The target was an ankyrin repeat protein from Bacillariophyta, with the sequence: MLKWARENGCPWNEWTCRGAAESGHLEILKWARENGCPWDESTCCCAAESGHFEMLKWAHENGCPWDERTCSCASEHGHLEILKWARENGCPWNSDTIIAAEGNGQIEILKWARDNGCPSYE

The starting nanobody, numbered sequentially along its chain, was: QVQLQESGGGLVQAGGSLRLSCAASGGTIYFYDMAWFRQAPGKAREFAAGIGARGGGTDYEDSVKGRFTISRDNAKNTMYLQMNSLKPEDTAVYYCAAVRAYYYYIETDEREYKYWGKGTQVTVSS

Backbone model:
Amino acid sequence: MLKWARENGCPWNEWTCRGAAESGHLEILKWARENGCPWDESTCCCAAESGHFEMLKWAHENGCPWDERTCSCASEHGHLEILKWARENGCPWNSDTIIAAEGNGQIEILKWARDNGCPSYE
Amino acid sequence: QVQLQESGGGLVQAGGSLRLSCAASGGTIYFYDMAWFRQAPGKAREFAAGIGARGGGTDYEDSVKGRFTISRDNAKNTMYLQMNSLKPEDTAVYYCAAVRAYYYYIETDEREYKYWGKGTQVTVSS
């Protein structure tokens, strides 16, 4: 378990926070951050990819960086609620959100993204 | 979710060539780093070749470098492995694998790959 690994000298890295975000175990992510685990844009992306809305909110509100990948990950996996929230809170997006929706058959997201000004991939 | 299916394996004489395909369904591979792993009889599965999403480049295990060429066609949602100058030691089950690209380097550790095909047998006779 993560606490045991840290207490026995195993190094933290972004894979630890990313893994917690992917799994949806918010208390593990909180504990890791309280203990100095680094994070990068992959934490938010994995939370969005996996549909863990409360995890994404907490991570962003606590300084986890994000980029266009958060939106494209949400789009790829059909998480419209997350995509809307991310856009409302300033998450950047580009044509990857459209590419992800089209390539994964996410019709509702595709319609919403186009209606809300998502850049085209031309 | 992305599902992977290999094809193109078979029996070939030493010095010959084969082209493996890994067709993806259930989602686009556009964002994915992809790799071929192989498992020879009685051996651990090992990285053979990898190709990154969007400009991530290619990487090859030393014993296949110069003989194998990995490629991808995102429009066909398919990755390929062109295997030339085949040797009996290339005999193995070849697996395609994929993981969402987080960085622009190619992972060679099989534990980092999330999606896997069922494998295709390649047999190189002397």
């Amino acid at each position: 378990m993560l606490k045991w690994a840290r207490e026995n000298g195993c190094p933290w890295n972004e894979w630890t926070c990313r893994g917690a975000a992917e799994s949806g175990h918010l208390e593990i992510l909180k504990w890791a951050r309280e203990n100095g685990c680094p994070w990068d844009e992959s934490t938010c992306c994995c939370a969005a990819e996996s549909g863990h809305f409360e995890m994404l909110k907490w991570a962003h509100e606590n300084g986890c960086p994000w980029d266009e990948r958060t939106c494209s990950c949400a789009s790829e996996h059909g998480h419209l609620e997350i995509l809307k929230w991310a856009r409302e809170n300033g998450c950047p997006w580009n044509s990857d959100t459209i590419i992800a929706a089209e390539g994964n058959g996410q019709i509702e997201i595709l319609k919403w993204a186009r209606d809300n000004g998502c850049p085209s991939y031309e | 979710q992305v599902q992977l299916q290999e094809s193109g394996g078979g029996l070939v004489q030493a010095g010959g060539s084969l082209r493996l395909s890994c067709a993806a369904s259930g989602g686009t591979i556009y964002f994915y780093d992809m790799a071929w792993f192989r498992q020879a009889p009685g051996k651990a599965r090992e990285f053979a070749a990898g190709i990154g999403a969007r400009g991530g480049g290619t990487d090859y295990e030393d014993s296949v470098k110069g003989r194998f060429t990995i490629s991808r066609d995102n429009a066909k949602n398919t990755m390929y492995l062109q295997m030339n100058s085949l040797k009996p030691e290339d005999t193995a089950v070849y697996y395609c694998a994929a993981v969402r690209a987080y960085y622009y380097y190619i992972e060679t550790d099989e534990r980092e790959y999330k999606y896997w095909g069922k494998g295709t047998q390649v047999t190189v006779s002397s």

All structures, and every gain, loss or lack of change described here, were computational estimates rather than measurements.

The first variant, Y30->L/F31->V in the nanobody's CDR1, was far less likely to bind, by the model. Y30 had rested against target I99, and F31 against the target's helical patch of D96, I99 and A100. The variant could not be placed reliably, so its contacts were unknown, but the smaller aliphatic side chains may have covered this patch less well than the rings.

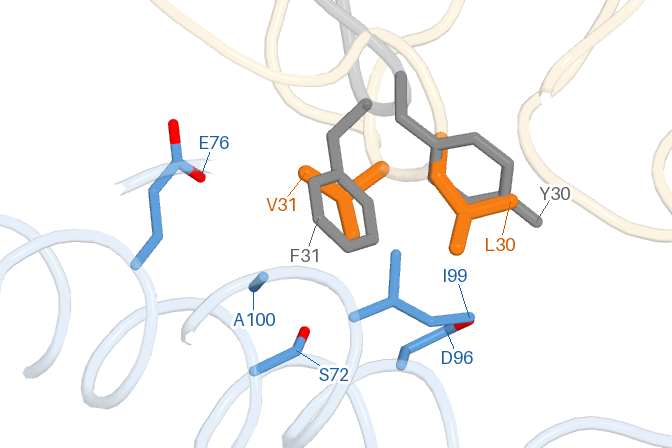
Y30->L and F31->V are shown with target S72, E76, D96, I99 and A100, with old side chains gray, new ones orange and target residues blue. In every panel, a dashed line is a polar contact in that particular model; the text goes by what most predictions agree on, which may be fewer bonds.

With Y30->R/Y102->W, the modelled interface deteriorated. In CDR3, Y102 had lain against target R18, S42 and C46, with a hydrogen bond to E49 and a backbone hydrogen bond to R69. No dependable pose emerged. Tryptophan is bulkier and lacks the hydroxyl, while arginine would bring a charge near target I99, so either mutation could have been responsible.

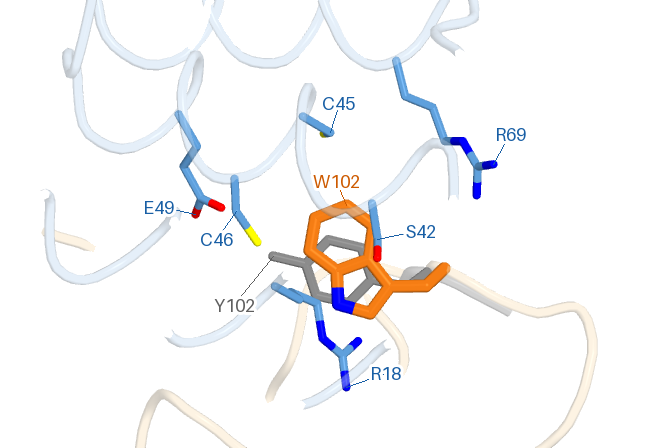
Y102->W is shown among target R18, S42, C45, C46, E49 and R69.

Y102->D/E107->S, both in CDR3, made binding much less likely, by the model. E107 had only grazed target W15, whereas Y102 had been closely engaged. Aspartate would remove the ring and put a negative charge near target E49, a plausible explanation that the uncertain pose could not confirm.

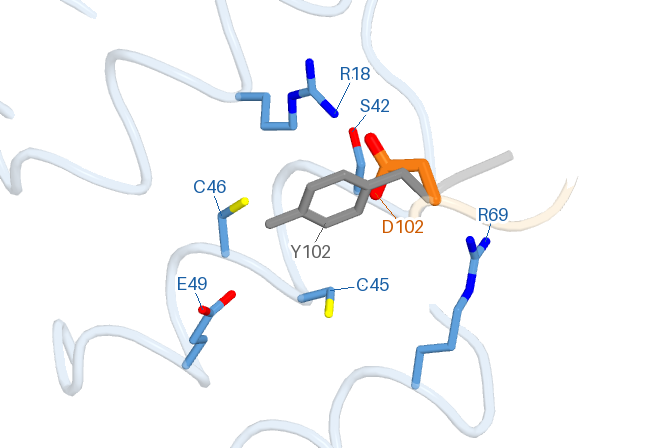
Y102->D is laid onto the earlier design's pose, beside target R18, S42, C45, C46, E49 and R69.

After G55->D/V99->A, the modelled interface deteriorated sharply. Neither G55 in CDR2 nor V99 in CDR3 had made a consistent target contact, and the variant had no trustworthy placement, so contacts did not explain the result. An indirect effect on loop shape was one possibility.

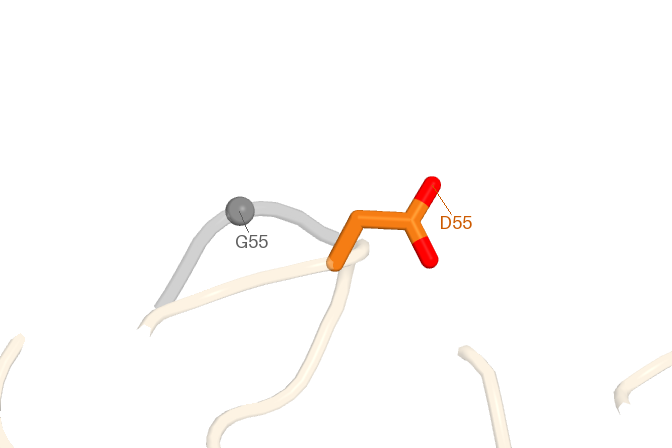
G55->D is laid onto the earlier design's pose, with no target residue close enough to draw.

Next came R54->S/R100->H, which the model found far less likely to bind. R54 in CDR2 had formed a salt bridge with target D96. R100 in CDR3 had formed one with target E76, while hydrogen-bonding to S72 and leaning on C73. The new contacts could not be established, but shorter, largely uncharged side chains probably served these acidic sites poorly.

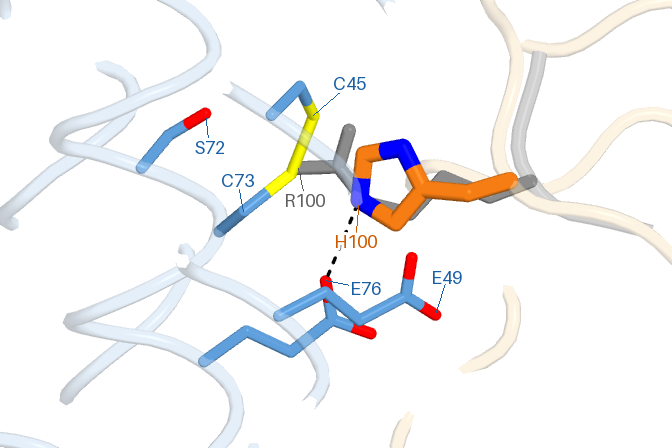
R100->H is shown with target C45, E49, S72, C73 and E76.

R54->K/E112->Q improved the modelled interface, and this variant replaced the starting design as the baseline. K54 preserved the salt bridge to target D96. In CDR3, E112 had touched target W15 and formed a salt bridge with R18; Q112 stayed against W15 and hydrogen-bonded to both. An amide can both donate and accept hydrogen bonds, which may have suited this site, although the gain could not be assigned to either mutation alone.

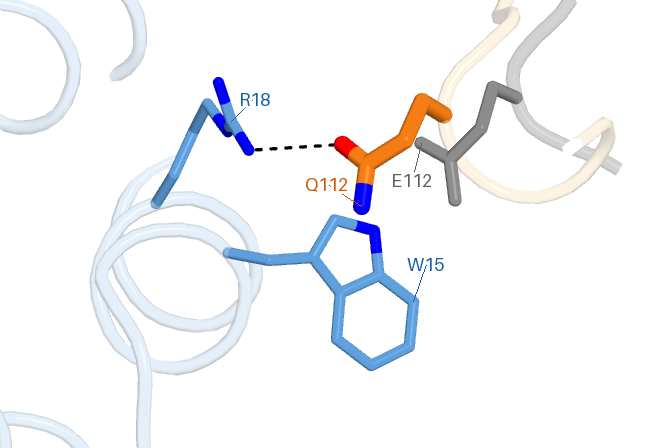
E112->Q is shown beside target W15 and R18.

G26->V/F31->T, both in CDR1, left the nanobody far less likely to bind than the new baseline, by the model. G26 had only brushed target N104, while F31 had covered D96, I99 and A100. The pose was too uncertain to read. A small, polar threonine seemed a poor substitute for the ring on that patch, and valine may also have restricted the loop's backbone.

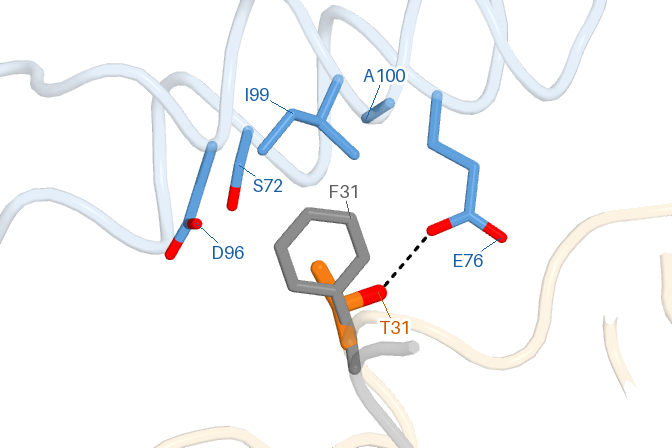
F31->T is shown with target S72, E76, D96, I99 and A100.

The G52->N/Q112->E variant was less likely to bind, by the model. Restoring glutamate recovered the salt bridge to target R18, but gave up glutamine's hydrogen bonds and its packing against W15. Binder position 52 in CDR2 made no lasting target contact as either glycine or asparagine. This fitted a preference for glutamine at 112, though losing the glycine could also have mattered.

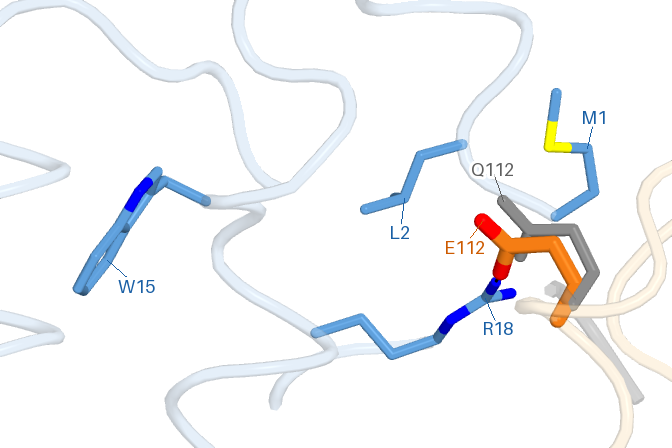
Q112->E is shown with target M1, L2, W15 and R18.

For Y102->L/Y103->K in CDR3, the modelled interface deteriorated. L102 kept the tyrosine's contacts with target R18 and S42 and the backbone hydrogen bond to R69, and also reached C45. K103 replaced a hydrogen bond to target D40 with salt bridges to E14 and D40. The contacts alone did not explain the decline; perhaps the new ion pairs could not repay the loss of aromatic surface and the cost of desolvating a charge.

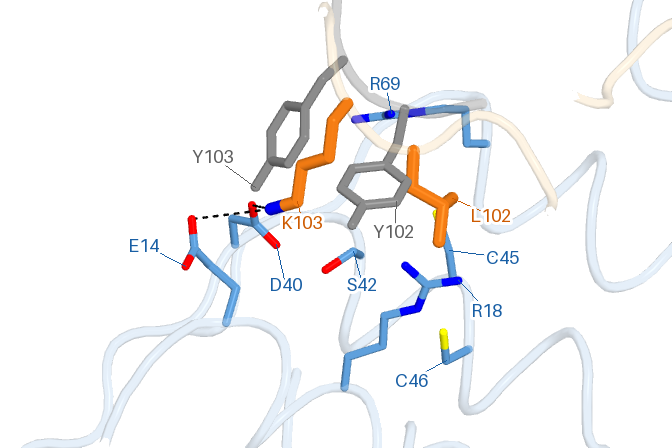
Y102->L and Y103->K are shown with target E14, R18, D40, S42, C45, C46 and R69.

Combining F31->I/A101->Y made binding far less likely, by the model. F31 had been seated on target D96, I99 and A100, and A101 in CDR3 had scarcely reached target R69. The model settled on no reliable arrangement. Isoleucine is hydrophobic but branched, so the patch may have needed a flat ring; alternatively, a tyrosine at 101 may have been too large to fit beside target R69.

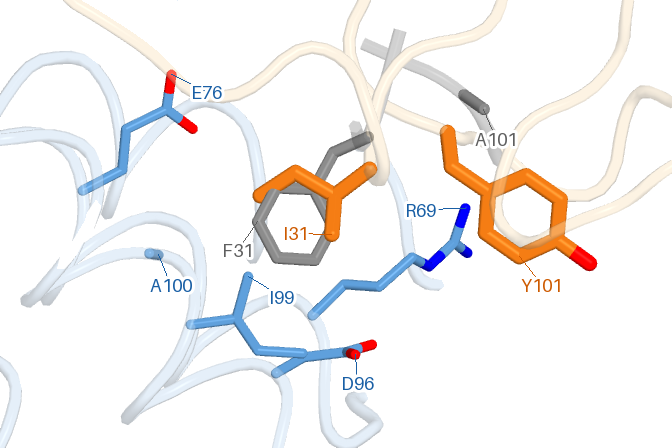
F31->I and A101->Y are shown with target R69, E76, D96, I99 and A100.

With K54->L/R111->E, the modelled interface deteriorated. Leucine gave up the salt bridge to target D96 and found no stable contact in its place. Position 111 in CDR3 had no regular partner on the target before or after, but binder K114 lost its salt bridge to target E22. Both mutations made the nanobody less positive, which probably worked against it on this acidic surface.

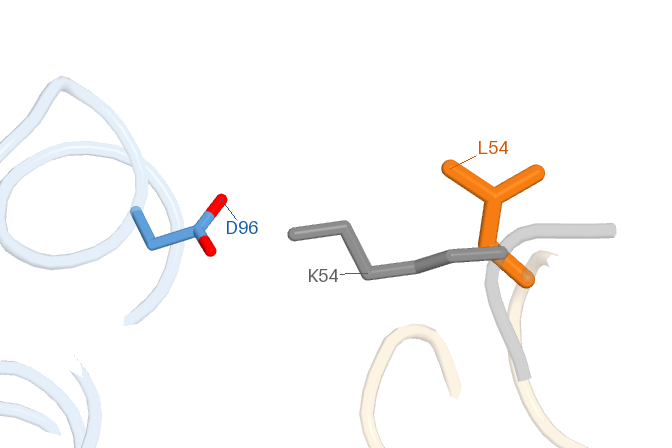
K54->L is shown beside target D96.

T28->I/A101->G was more likely to bind, by the model, and became the baseline, with K54 and Q112 retained. In CDR1, I28 lay against target G103 as threonine had, and G101, like alanine, only skimmed target R69. Elsewhere, binder K114 gained packing against target E22. The contacts at the mutated positions did not explain the gain. Isoleucine may have offered more nonpolar surface to the exposed backbone at target G103, or glycine may have let CDR3 settle differently.

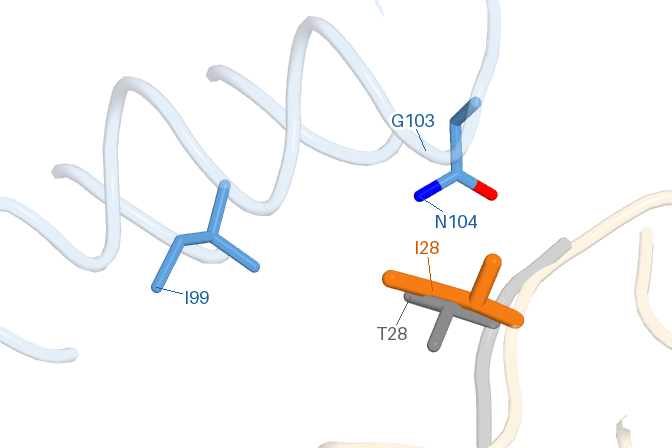
T28->I is shown with target I99, G103 and N104.

Y32->I/Q112->A caused a large deterioration in the modelled interface. Y32 in CDR1 had both leaned on target E76 and hydrogen-bonded to it, whereas I32 made no persistent contact. A112 still touched target W15 but could not keep the hydrogen bond to R18, and binder K114 lost a salt bridge to target E49. Removing polar interactions from two loops at once was the likely cause, though their shares could not be separated.

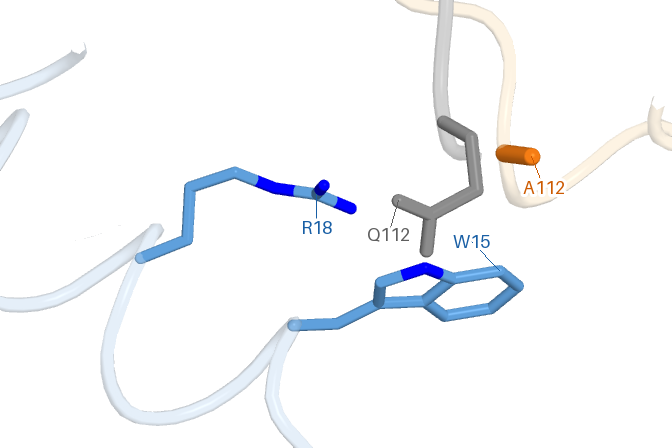
Q112->A is shown beside target W15 and R18.

The next variant, I28->N/E107->V, was less likely to bind, by the model. N28 traded the contact with target G103 for a backbone hydrogen bond to E76, and binder Y30 came off target I99. E107 had rested on target W15 in this baseline, but valine did not. New hydrogen bonds from binder K114 to target S50 and from binder Y115 to target E49 apparently did not make up for the lost packing.

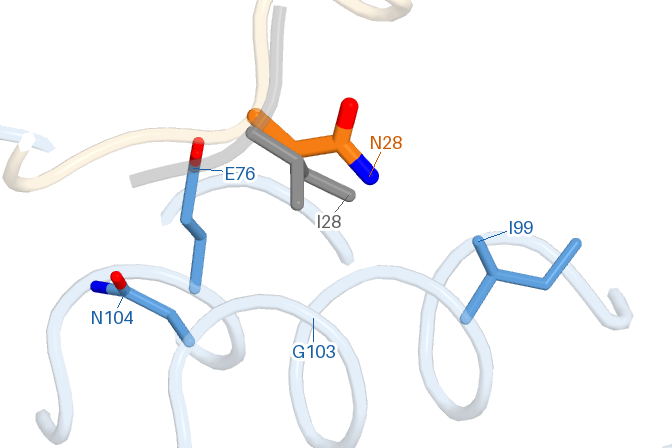
I28->N is shown with target E76, I99, G103 and N104.

With G55->E/Y104->H, the modelled interface improved, and both mutations joined the baseline. Neither position 55 in CDR2 nor position 104 in CDR3 engaged the target consistently, before or after, so direct contacts offered no explanation. Loop conformation or longer-range electrostatics may have been involved. The result also showed that glycine was not essential at 55, and that an acid there was not enough to account for the earlier outcome of G55->D/V99->A.

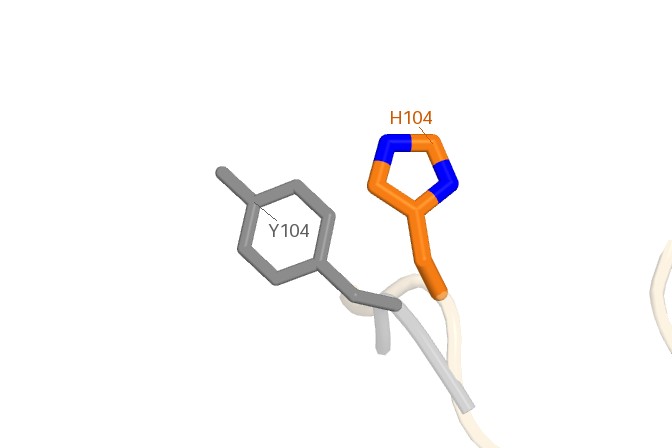
Y104->H is shown, with no target residue close enough to draw.

G26->T/Y32->F, both in CDR1, made the design far less likely to bind, by the model. G26 had been at the very edge of contact with target N104, while Y32 had held target E76 through packing and a hydrogen bond. No credible pose was found. Phenylalanine keeps the ring but lacks the hydroxyl, which pointed to that hydrogen bond. However, threonine, like valine earlier, put a branched side chain at 26 and could equally have disturbed the loop.

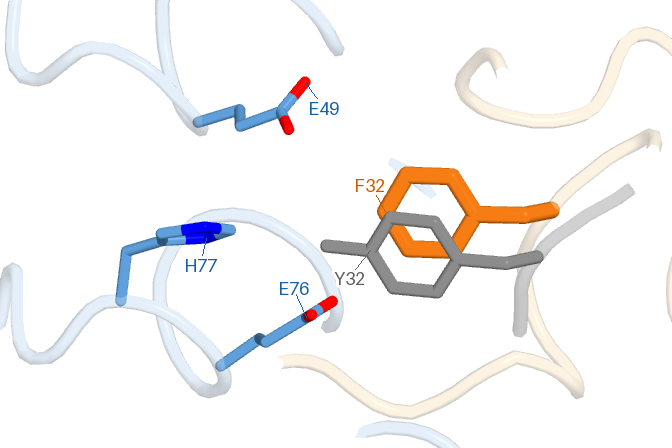
Y32->F is shown with target E49, E76 and H77.

I28->T/Q112->E restored two starting residues, and the modelled interface deteriorated markedly. I28 had sat on target G103 with a backbone hydrogen bond to N104. T28 hydrogen-bonded to N104 and made a backbone hydrogen bond to E76, but left G103, and binder Y30 again lost target I99. E112 stayed on target W15 and met R18 through a backbone hydrogen bond. Binder Y32 and Y115 gained hydrogen bonds to target H77 and E49, respectively. As with N28, the added polar contacts seemed to be worth less than the CDR1 packing that was lost, though the change at 112 may have contributed.

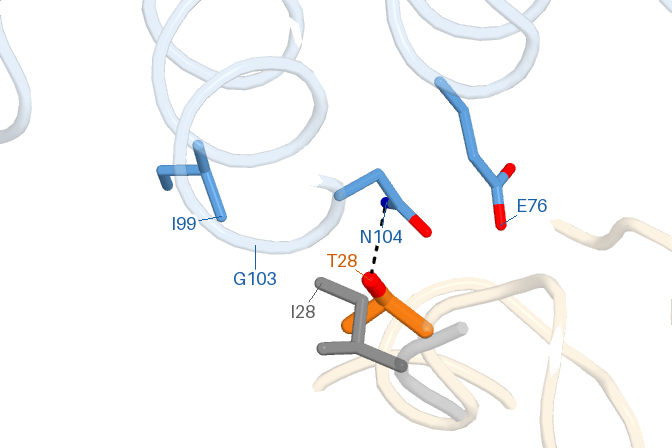
I28->T is shown with target E76, I99, G103 and N104.

Y105->L/Y115->W, both in CDR3, was much less likely to bind, by the model. Y105 had made a glancing contact with target W15, which leucine lost. Y115 had just reached target E49 and H77, whereas W115 pressed against E49, and binder Y102 lost its hydrogen bond to that glutamate. In CDR1, G26 gained a backbone hydrogen bond to target N104, and I28 gained one to target E76 along with packing on A100. The larger ring may have disrupted Y102's pairing with E49 and shifted the nanobody, but neither mutation was tested alone.

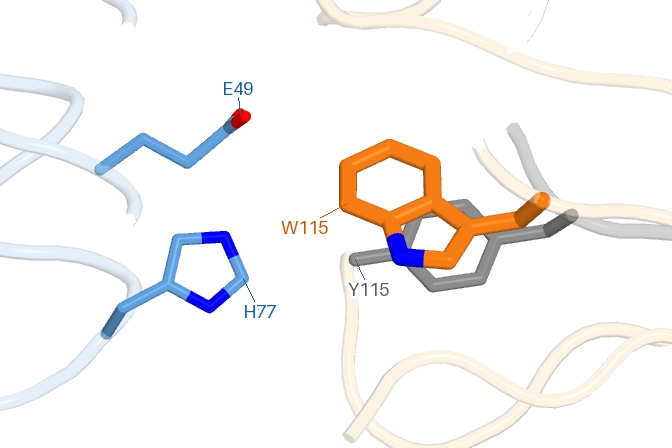
Y115->W is shown beside target E49 and H77.

The best design was therefore the baseline carrying T28->I/R54->K/G55->E/A101->G/Y104->H/E112->Q. By the model, it was far more likely to bind than the starting nanobody, although its interface was predicted with only moderate confidence. Its sequence was: QVQLQESGGGLVQAGGSLRLSCAASGGIIYFYDMAWFRQAPGKAREFAAGIGAKEGGTDYEDSVKGRFTISRDNAKNTMYLQMNSLKPEDTAVYYCAAVRGYYHYIETDERQYKYWGKGTQVTVSS

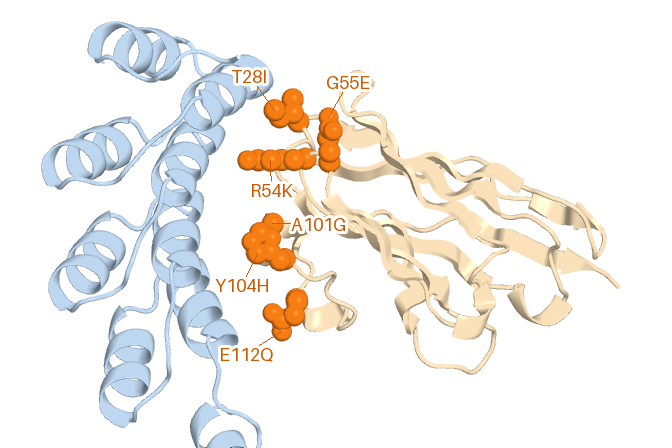
The whole final complex is shown with the target pale blue, the binder pale orange and the side chains that differ from the start as orange spheres.

Taken together, the predictions favored a binder that met the target's acidic helices with positive charges and tyrosine hydroxyls. Binder K54 paired with target D96, R100 with target E76, and K114 with target E22 and E49. Tyrosines at binder positions 32, 102 and 103 hydrogen-bonded to target E76, E49 and the loop residue D40, respectively, with Y102 also covering target R18, S42, C45 and C46. In CDR1, the model preferred isoleucine at 28 against target G103, and aromatic rings at 30 and 31 over the patch around target I99. At target W15 and R18, it favored a neutral glutamine at binder position 112, with binder E107 also resting on W15. G101 and H104 in CDR3 and E55 in CDR2 came with improved variants but had no clear contact role.

The predictions disfavored variants that replaced the ring at 31, removed the interface tyrosines, neutralized 54 or 100, put branched residues at 26, or added bulk at 101, 102 or 115. Extra hydrogen bonds or salt bridges were no guarantee of a better modelled interface, particularly when packing was lost. Because the mutations always came in pairs, each preference at a single position remained an inference.